The target is a bacterial proteic killer suppression protein: MIKSFRDRRTAAIARGTPSRKLPRDIQRTALKKLRQLEAATNLDDLRIPPGNRLEALRGNREGQHSIRINSQWRICFRFHDGDAHDVEIVDYH

The starting binder is a 115-residue nanobody: QLQLVESGGGLVQAGGSMRLSCAASRNIDDIIMGWHRQAPGKQRELVAKIYRDIAAYADSVKGRFTISRDNTKNTVYLQMNSLKVEDTAVYYCAARWLFGTPAYWGQGTQVTVSS

Here is the predicted structure of the unmutated complex.
Amino acid sequence: MIKSFRDRRTAAIARGTPSRKLPRDIQRTALKKLRQLEAATNLDDLRIPPGNRLEALRGNREGQHSIRINSQWRICFRFHDGDAHDVEIVDYH
Amino acid sequence: QLQLVESGGGLVQAGGSMRLSCAASRNIDDIIMGWHRQAPGKQRELVAKIYRDIAAYADSVKGRFTISRDNTKNTVYLQMNSLKVEDTAVYYCAARWLFGTPAYWGQGTQVTVSS
Repeated sequence: MIKSFRDRRTAAIARGTPSRKLPRDIQRTALKKLRQLEAATNLDDLRIPPGNRLEALRGNREGQHSIRINSQWRICFRFHDGDAHDVEIVDYH
Repeated sequence: QLQLVESGGGLVQAGGSMRLSCAASRNIDDIIMGWHRQAPGKQRELVAKIYRDIAAYADSVKGRFTISRDNTKNTVYLQMNSLKVEDTAVYYCAARWLFGTPAYWGQGTQVTVSS
């Protein structure tokens, strides 16, 4: 279950509100990925579909994971006790 | 507006099987669907949820219950095997599209497991 969002634009997308701060072409896909994250109870649930490219992050994002929206954009989050925290749509260009 | 109609509940002996159905009034492809239950004197609890290919279960039902869906019929199923007396409850179908909004609920179907 998603317990928190890192920023207002990610929360807006999750609530079905378009964000002018994000490309229009990613917002529907971002919402689908957020629904997958809400439904998951284990990290391994997010390996399907394989296009998610579930990844443990390093460096300044150590302790976080990501799933892909497209070649540029990802959803980053912390996952513990079956819940997702600090969920954020991030530009990885 | 979304309407949910549960069916398939009833009386069953312990160790038996039962399948619940939840028919939705519209396409469920982009909806998080779930089953909850409420036993007498207890709070409503999640049993199972599904979104596309991702399904999750309460620990108390893992290995005994299976949630599935048929998008062509806009229907979600709960296959319940190896039923126990403690599975006795009203089972509710639930749907949620968006975070921060109330789920849509069905009217519930009674499941009674006798020893």

Residues are numbered sequentially along each chain, not by an antibody scheme. The site centres on a helical stretch of the target from L31 to A39, with A14, R15 and loop residues such as I2 and T41 around it. The binder's CDR1 meets target R35 and E38, its CDR2 lies along Q36, A39 and T41, and its CDR3 reaches from E38 to A14 and R15.

Every gain, loss or unchanged result below is a computed estimate rather than a measurement, as is every structure. Each step is compared with the parent sequence, the best design up to that point.

## Step 1: position 99

F to M at position 99, in CDR3, is expected to help. Both residues form a main-chain hydrogen bond with target A14 and rest against A14, L34 and E38, although methionine gives up the contact with I2. Its flexible side chain may fit this largely nonpolar patch better than a rigid ring. M99 is carried forward.

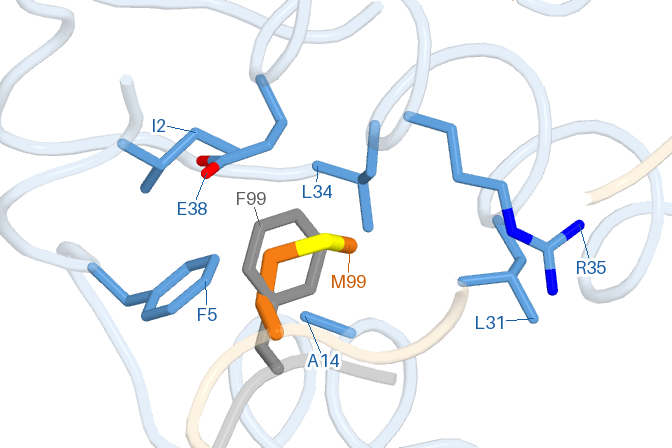
F to M at position 99, with the old side chain gray, the new one orange and target residues, including A14, L34 and E38, blue. Dashes in these pictures mark polar contacts in a single prediction; the text counts only contacts that most of the models share.

## Step 2: positions 51 and 98

Y to L at position 51 with L to P at position 98 is expected to hurt severely. In the parent sequence, Y51 of CDR2 lies against target K32, R35 and Q36, and L98 of CDR3 against R15. The variant cannot be placed reliably on the target. Losing the ring or constraining CDR3 with proline could each be responsible.

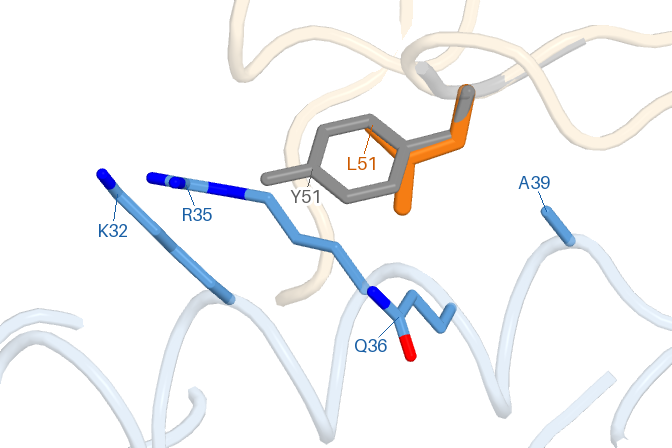
Y to L at position 51, overlaid on the parent's pose beside target K32, R35 and Q36.

## Step 3: positions 51 and 55

Two CDR2 substitutions, Y to F at position 51 and A to R at position 55, are together expected to hurt badly. The first removes a hydroxyl beside the target helix, and the second adds a long cation where alanine only grazes target D45. No dependable binding geometry emerges, and their effects cannot be separated.

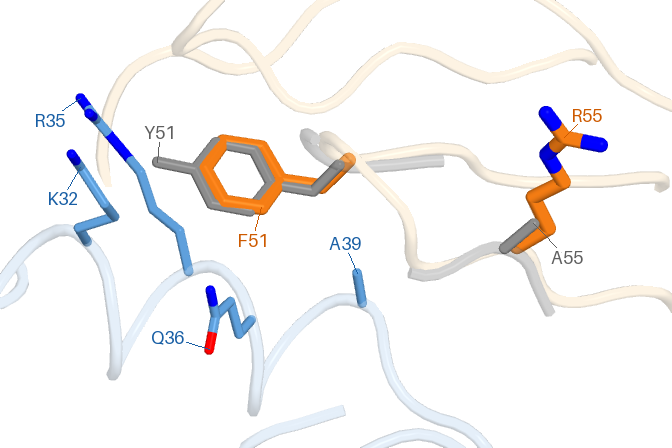
Y to F at position 51 and A to R at position 55, with target K32, R35 and Q36.

## Step 4: positions 55 and 57

A to K at position 55 with Y to I at position 57 is expected to help greatly. Binder K55, like the alanine, only brushes target D45, while I57 loses the tyrosine's marginal contact with T41. Lysine may complement the nearby negative charge, but the contacts do not explain so large a gain. Both substitutions enter the parent sequence.

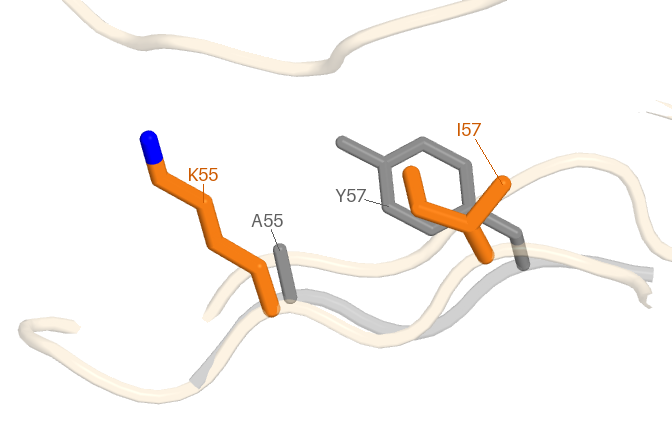
A to K at position 55 and Y to I at position 57, with no target residue near enough to draw.

## Step 5: position 49

In CDR2, K to R at position 49 is expected to help. Lysine hydrogen-bonds to the backbone of target E38, whereas arginine bonds to the backbones of both E38 and A39. Binder A56 also gains contact with target A40. The guanidinium group, with its several donors, probably suits the carbonyls at the end of this helix. R49 is kept.

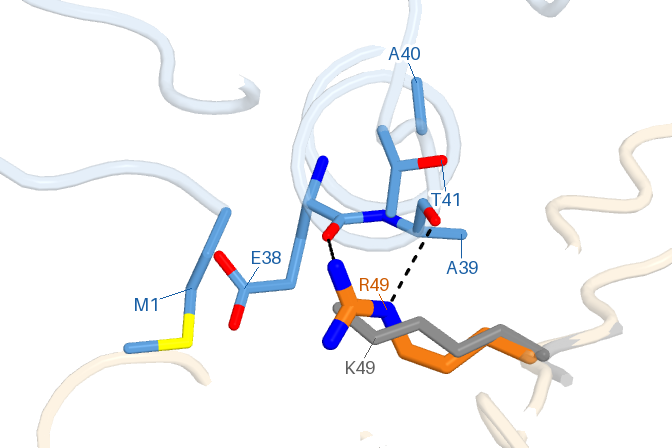
K to R at position 49, beside target E38, A39 and A40.

## Step 6: position 30

D to T at position 30, in CDR1, is expected to hurt. The backbone hydrogen bond to target R35 survives, but neutral threonine cannot keep the salt bridge that aspartate makes with that arginine in the parent sequence. The lost charge pair is the likely cost, and D30 stays.

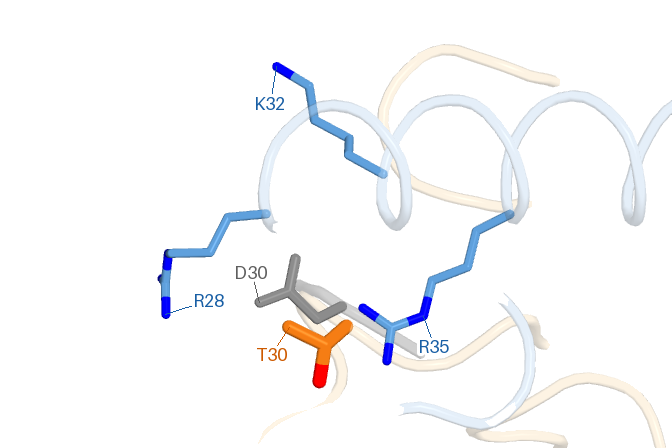
D to T at position 30, near target R28, K32 and R35.

## Step 7: position 51

The substitution Y to W at position 51 is expected to hurt greatly. Tyrosine sits against target R35 and Q36, while the tryptophan variant has no trustworthy placement. Aromatic character alone seems insufficient, and the indole may be too bulky for this face of the helix.

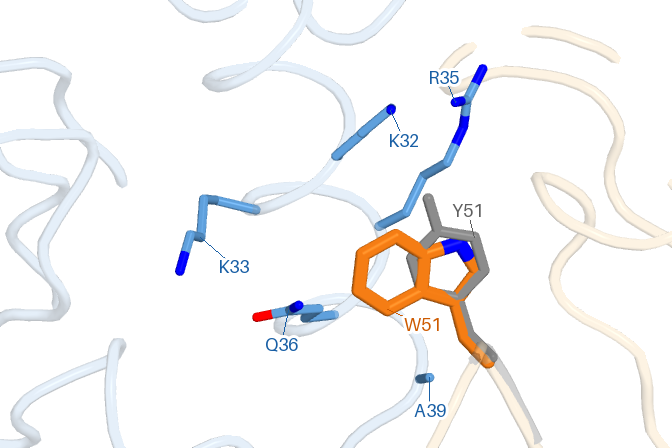
Y to W at position 51, superimposed on the parent's pose near target R35, Q36 and A39.

## Step 8: positions 53 and 54

Combining D to I at position 53 with I to W at position 54 is expected to hurt severely. Binder position 53 loses its faint contact with target I48 and P49. W54 retains contact with target Q36, reaches I48 and P49, and hydrogen-bonds to the I48 backbone. These added contacts leave the poor result unexplained.

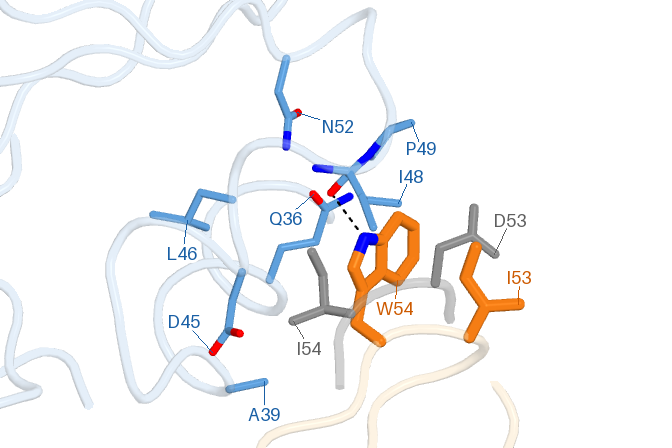
I to W at position 54 and D to I at position 53, with target Q36, I48 and P49.

## Step 9: position 99

The reversion M to F at position 99 is expected to hurt strongly. The ring keeps the main-chain bond to target A14, but touches I2 and F5 in place of L34 and E38. This suggests that methionine's value lies in reaching the central helix.

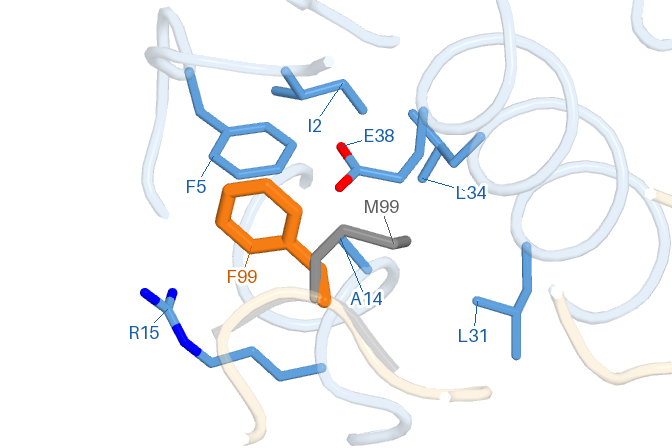
M to F at position 99, among target I2, F5, A14 and L34.

## Step 10: positions 97 and 99

W to E at position 97 with M to F at position 99 is expected to hurt badly. Binder E97 preserves the backbone hydrogen bond to target R35, while F99 again loses L34 and E38. Phenylalanine alone carries a large penalty, so the effect of glutamate is unresolved.

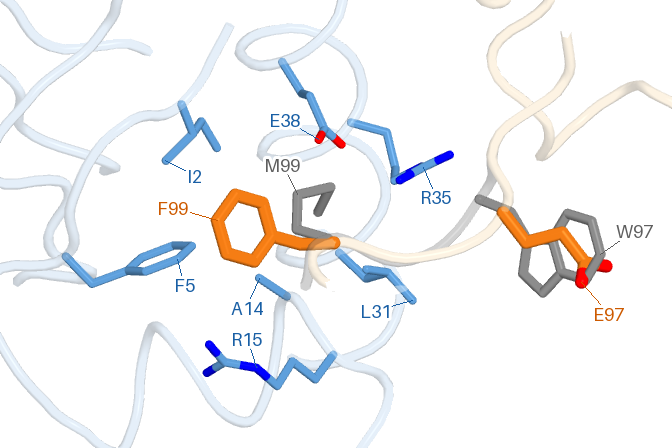
M to F at position 99 and W to E at position 97, with target F5, A14 and R35.

## Step 11: position 56

At position 56 in CDR2, A to H is expected to hurt. Alanine nestles against target A40 and T41, whereas histidine touches only T41. Some contacts form elsewhere, but the salt bridge from binder D30 to target R35 disappears. The larger side chain may shift how the binder sits.

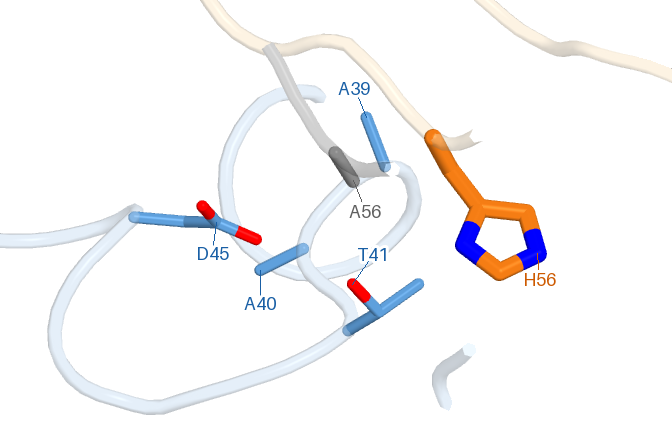
A to H at position 56, beside target A40 and T41.

## Step 12: positions 30 and 98

Together, D to T at position 30 and L to P at position 98 are expected to hurt severely. The parent residues engage target R35 and R15, respectively, and the variant's position on the target is uncertain. The penalty exceeds that of threonine alone, suggesting that proline adds harm, perhaps by distorting CDR3.

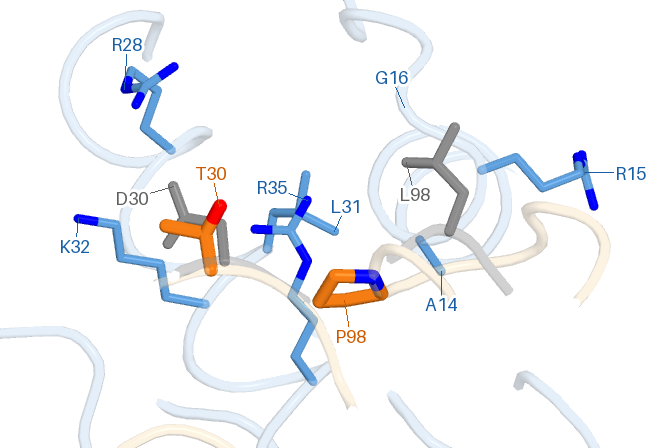
L to P at position 98 and D to T at position 30, overlaid on the parent's pose with target R15 and R35.

## Step 13: positions 52 and 57

R to G at position 52 with I to P at position 57 is expected to make little difference. Glycine removes a positive charge near target K32, and proline gains a backbone hydrogen bond to target T41. Binder R49 adds a bond to the backbone of target A40, but D30 loses its salt bridge. Gains and losses may cancel, and the parent sequence is retained.

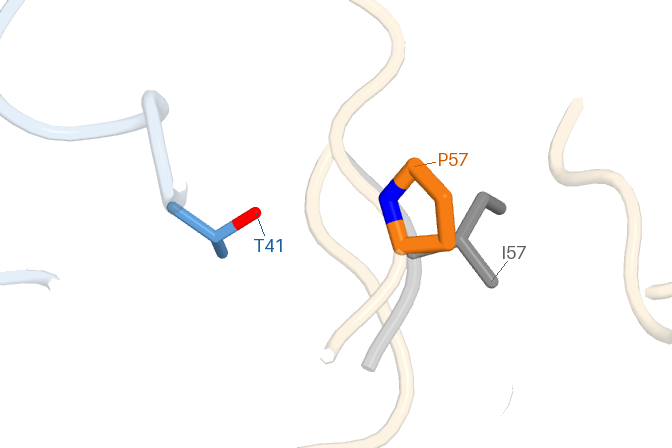
I to P at position 57, next to target T41.

## Step 14: position 96

In CDR3, R to Y at position 96 is expected to hurt greatly. The salt bridge to target E38 vanishes, and tyrosine finds no lasting contact. Binder W97 and M99 also lose their backbone hydrogen bonds, while L98 moves off target R15. The charge pair appears to hold the whole loop in place.

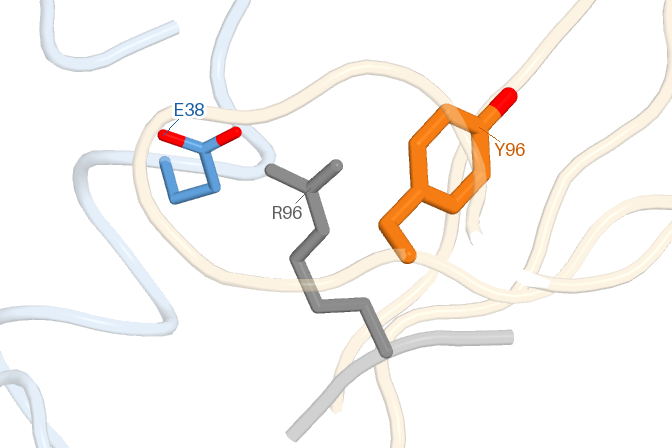
R to Y at position 96, beside target E38.

## Step 15: positions 49 and 99

The double reversion, R to K at position 49 and M to F at position 99, is expected to hurt strongly. Lysine drops the bond to the backbone of target A39, and phenylalanine gives up L34 and E38. Both losses agree with the earlier single substitutions.

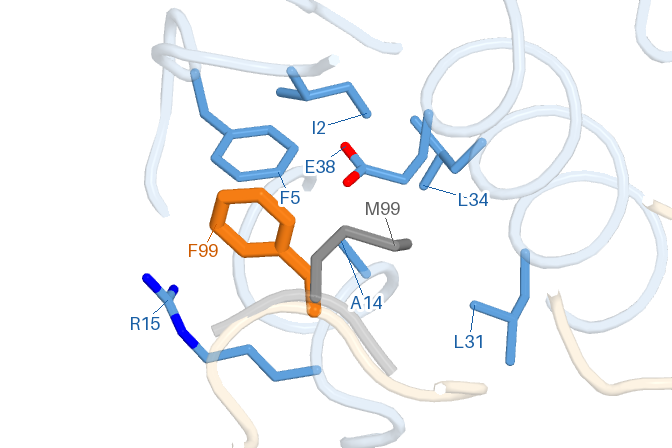
M to F at position 99, with target I2, F5, L34 and E38.

## Step 16: positions 30 and 32

D to F at position 30 with I to L at position 32 is expected to hurt badly. Phenylalanine removes the charge that pairs with target R35, and leucine alters the branching of a side chain that fits against R35, E38 and A39. The modelled complex is unreliable, and neither substitution can be singled out.

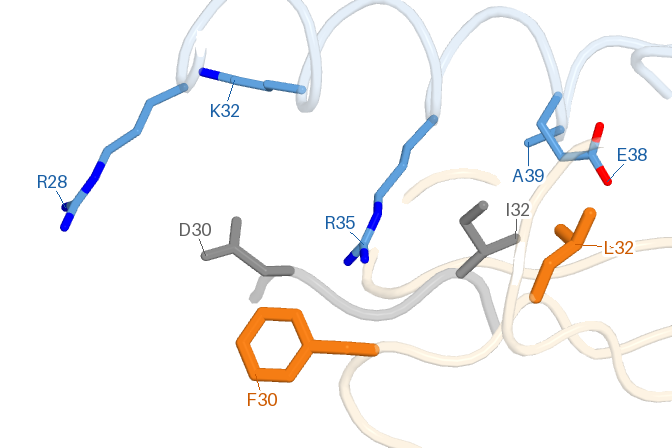
I to L at position 32 and D to F at position 30, with target R35, E38 and A39.

## Step 17: positions 30 and 99

Pairing D to A at position 30 with M to K at position 99 is expected to hurt severely. Alanine cannot form the salt bridge to target R35, and lysine would bring a charge to nonpolar A14 and L34. Either could contribute, but the variant's contacts are too uncertain to interpret.

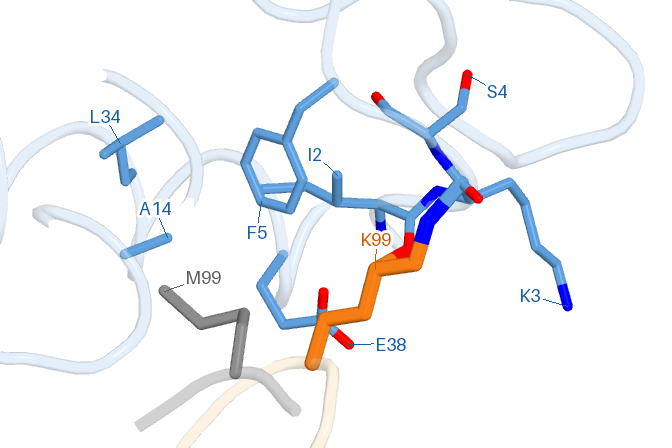
M to K at position 99, near target A14, L34 and E38.

## Step 18: positions 49 and 97

R to V at position 49 and W to Q at position 97 are jointly expected to hurt greatly. Valine has no side-chain donors for the backbone of target E38 and A39, while glutamine replaces a large ring at a position whose backbone bonds to target R35. No convincing complex results, and the share of each is unknown.

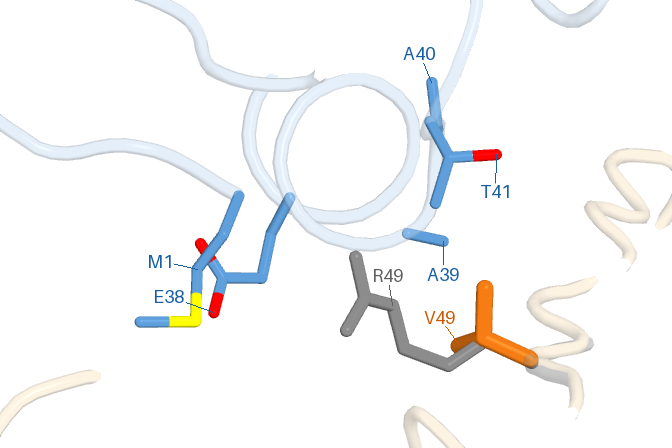
R to V at position 49, superimposed on the parent's pose beside target E38 and A39.

## Step 19: position 51

Y to Q at position 51 is expected to hurt strongly. Glutamine is polar but lacks the flat ring that covers target R35 and Q36, and the variant cannot be positioned with confidence. Tyrosine's particular shape and hydroxyl may both matter.

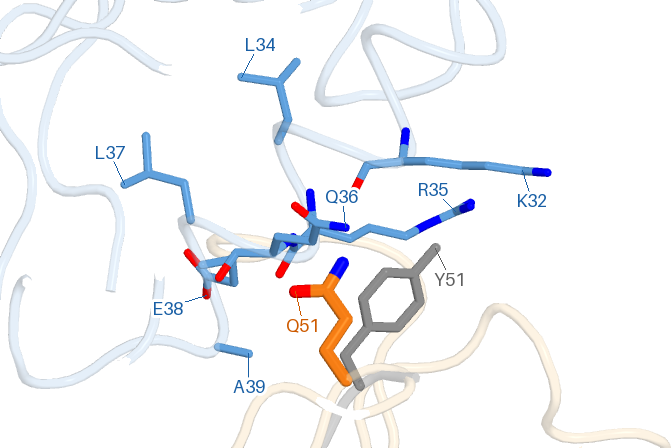
Y to Q at position 51, overlaid on the parent's pose near target K32, R35 and Q36.

## The resulting design

The best design overall is the parent sequence established in step 5: QLQLVESGGGLVQAGGSMRLSCAASRNIDDIIMGWHRQAPGKQRELVARIYRDIKAIADSVKGRFTISRDNTKNTVYLQMNSLKVEDTAVYYCAARWLMGTPAYWGQGTQVTVSS

It differs from the start by K to R at position 49, A to K at position 55, Y to I at position 57 and F to M at position 99. Together these are expected to help greatly, and the interface is predicted with confidence.

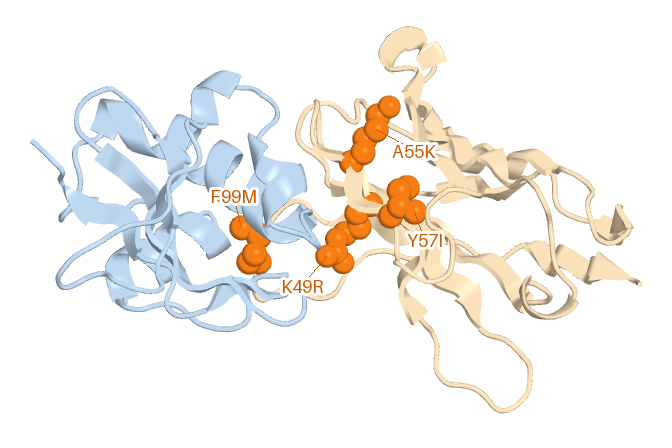
The final complex, with the target pale blue, the binder pale orange and side chains that differ from the start as orange spheres.

## What the target wants from a binder

The predictions favor a binder that pairs with two charges on the target helix, using aspartate at position 30 for R35 and arginine at 96 for E38. They also favor arginine at 49 to bond to the backbone at the helix end, tyrosine at 51 against R35 and Q36, and flexible, nonpolar methionine at 99 between A14 and L34. Small alanine suits position 56. Binder K55 and I57 are favored as a pair, while I32, W97 and L98 make contacts whose individual value is untested.

The predictions argue against removing either salt bridge, replacing Y51, or placing phenylalanine at 99, histidine at 56 or, probably, proline at 98. Added bulk is no sure gain, even when it touches more of the target.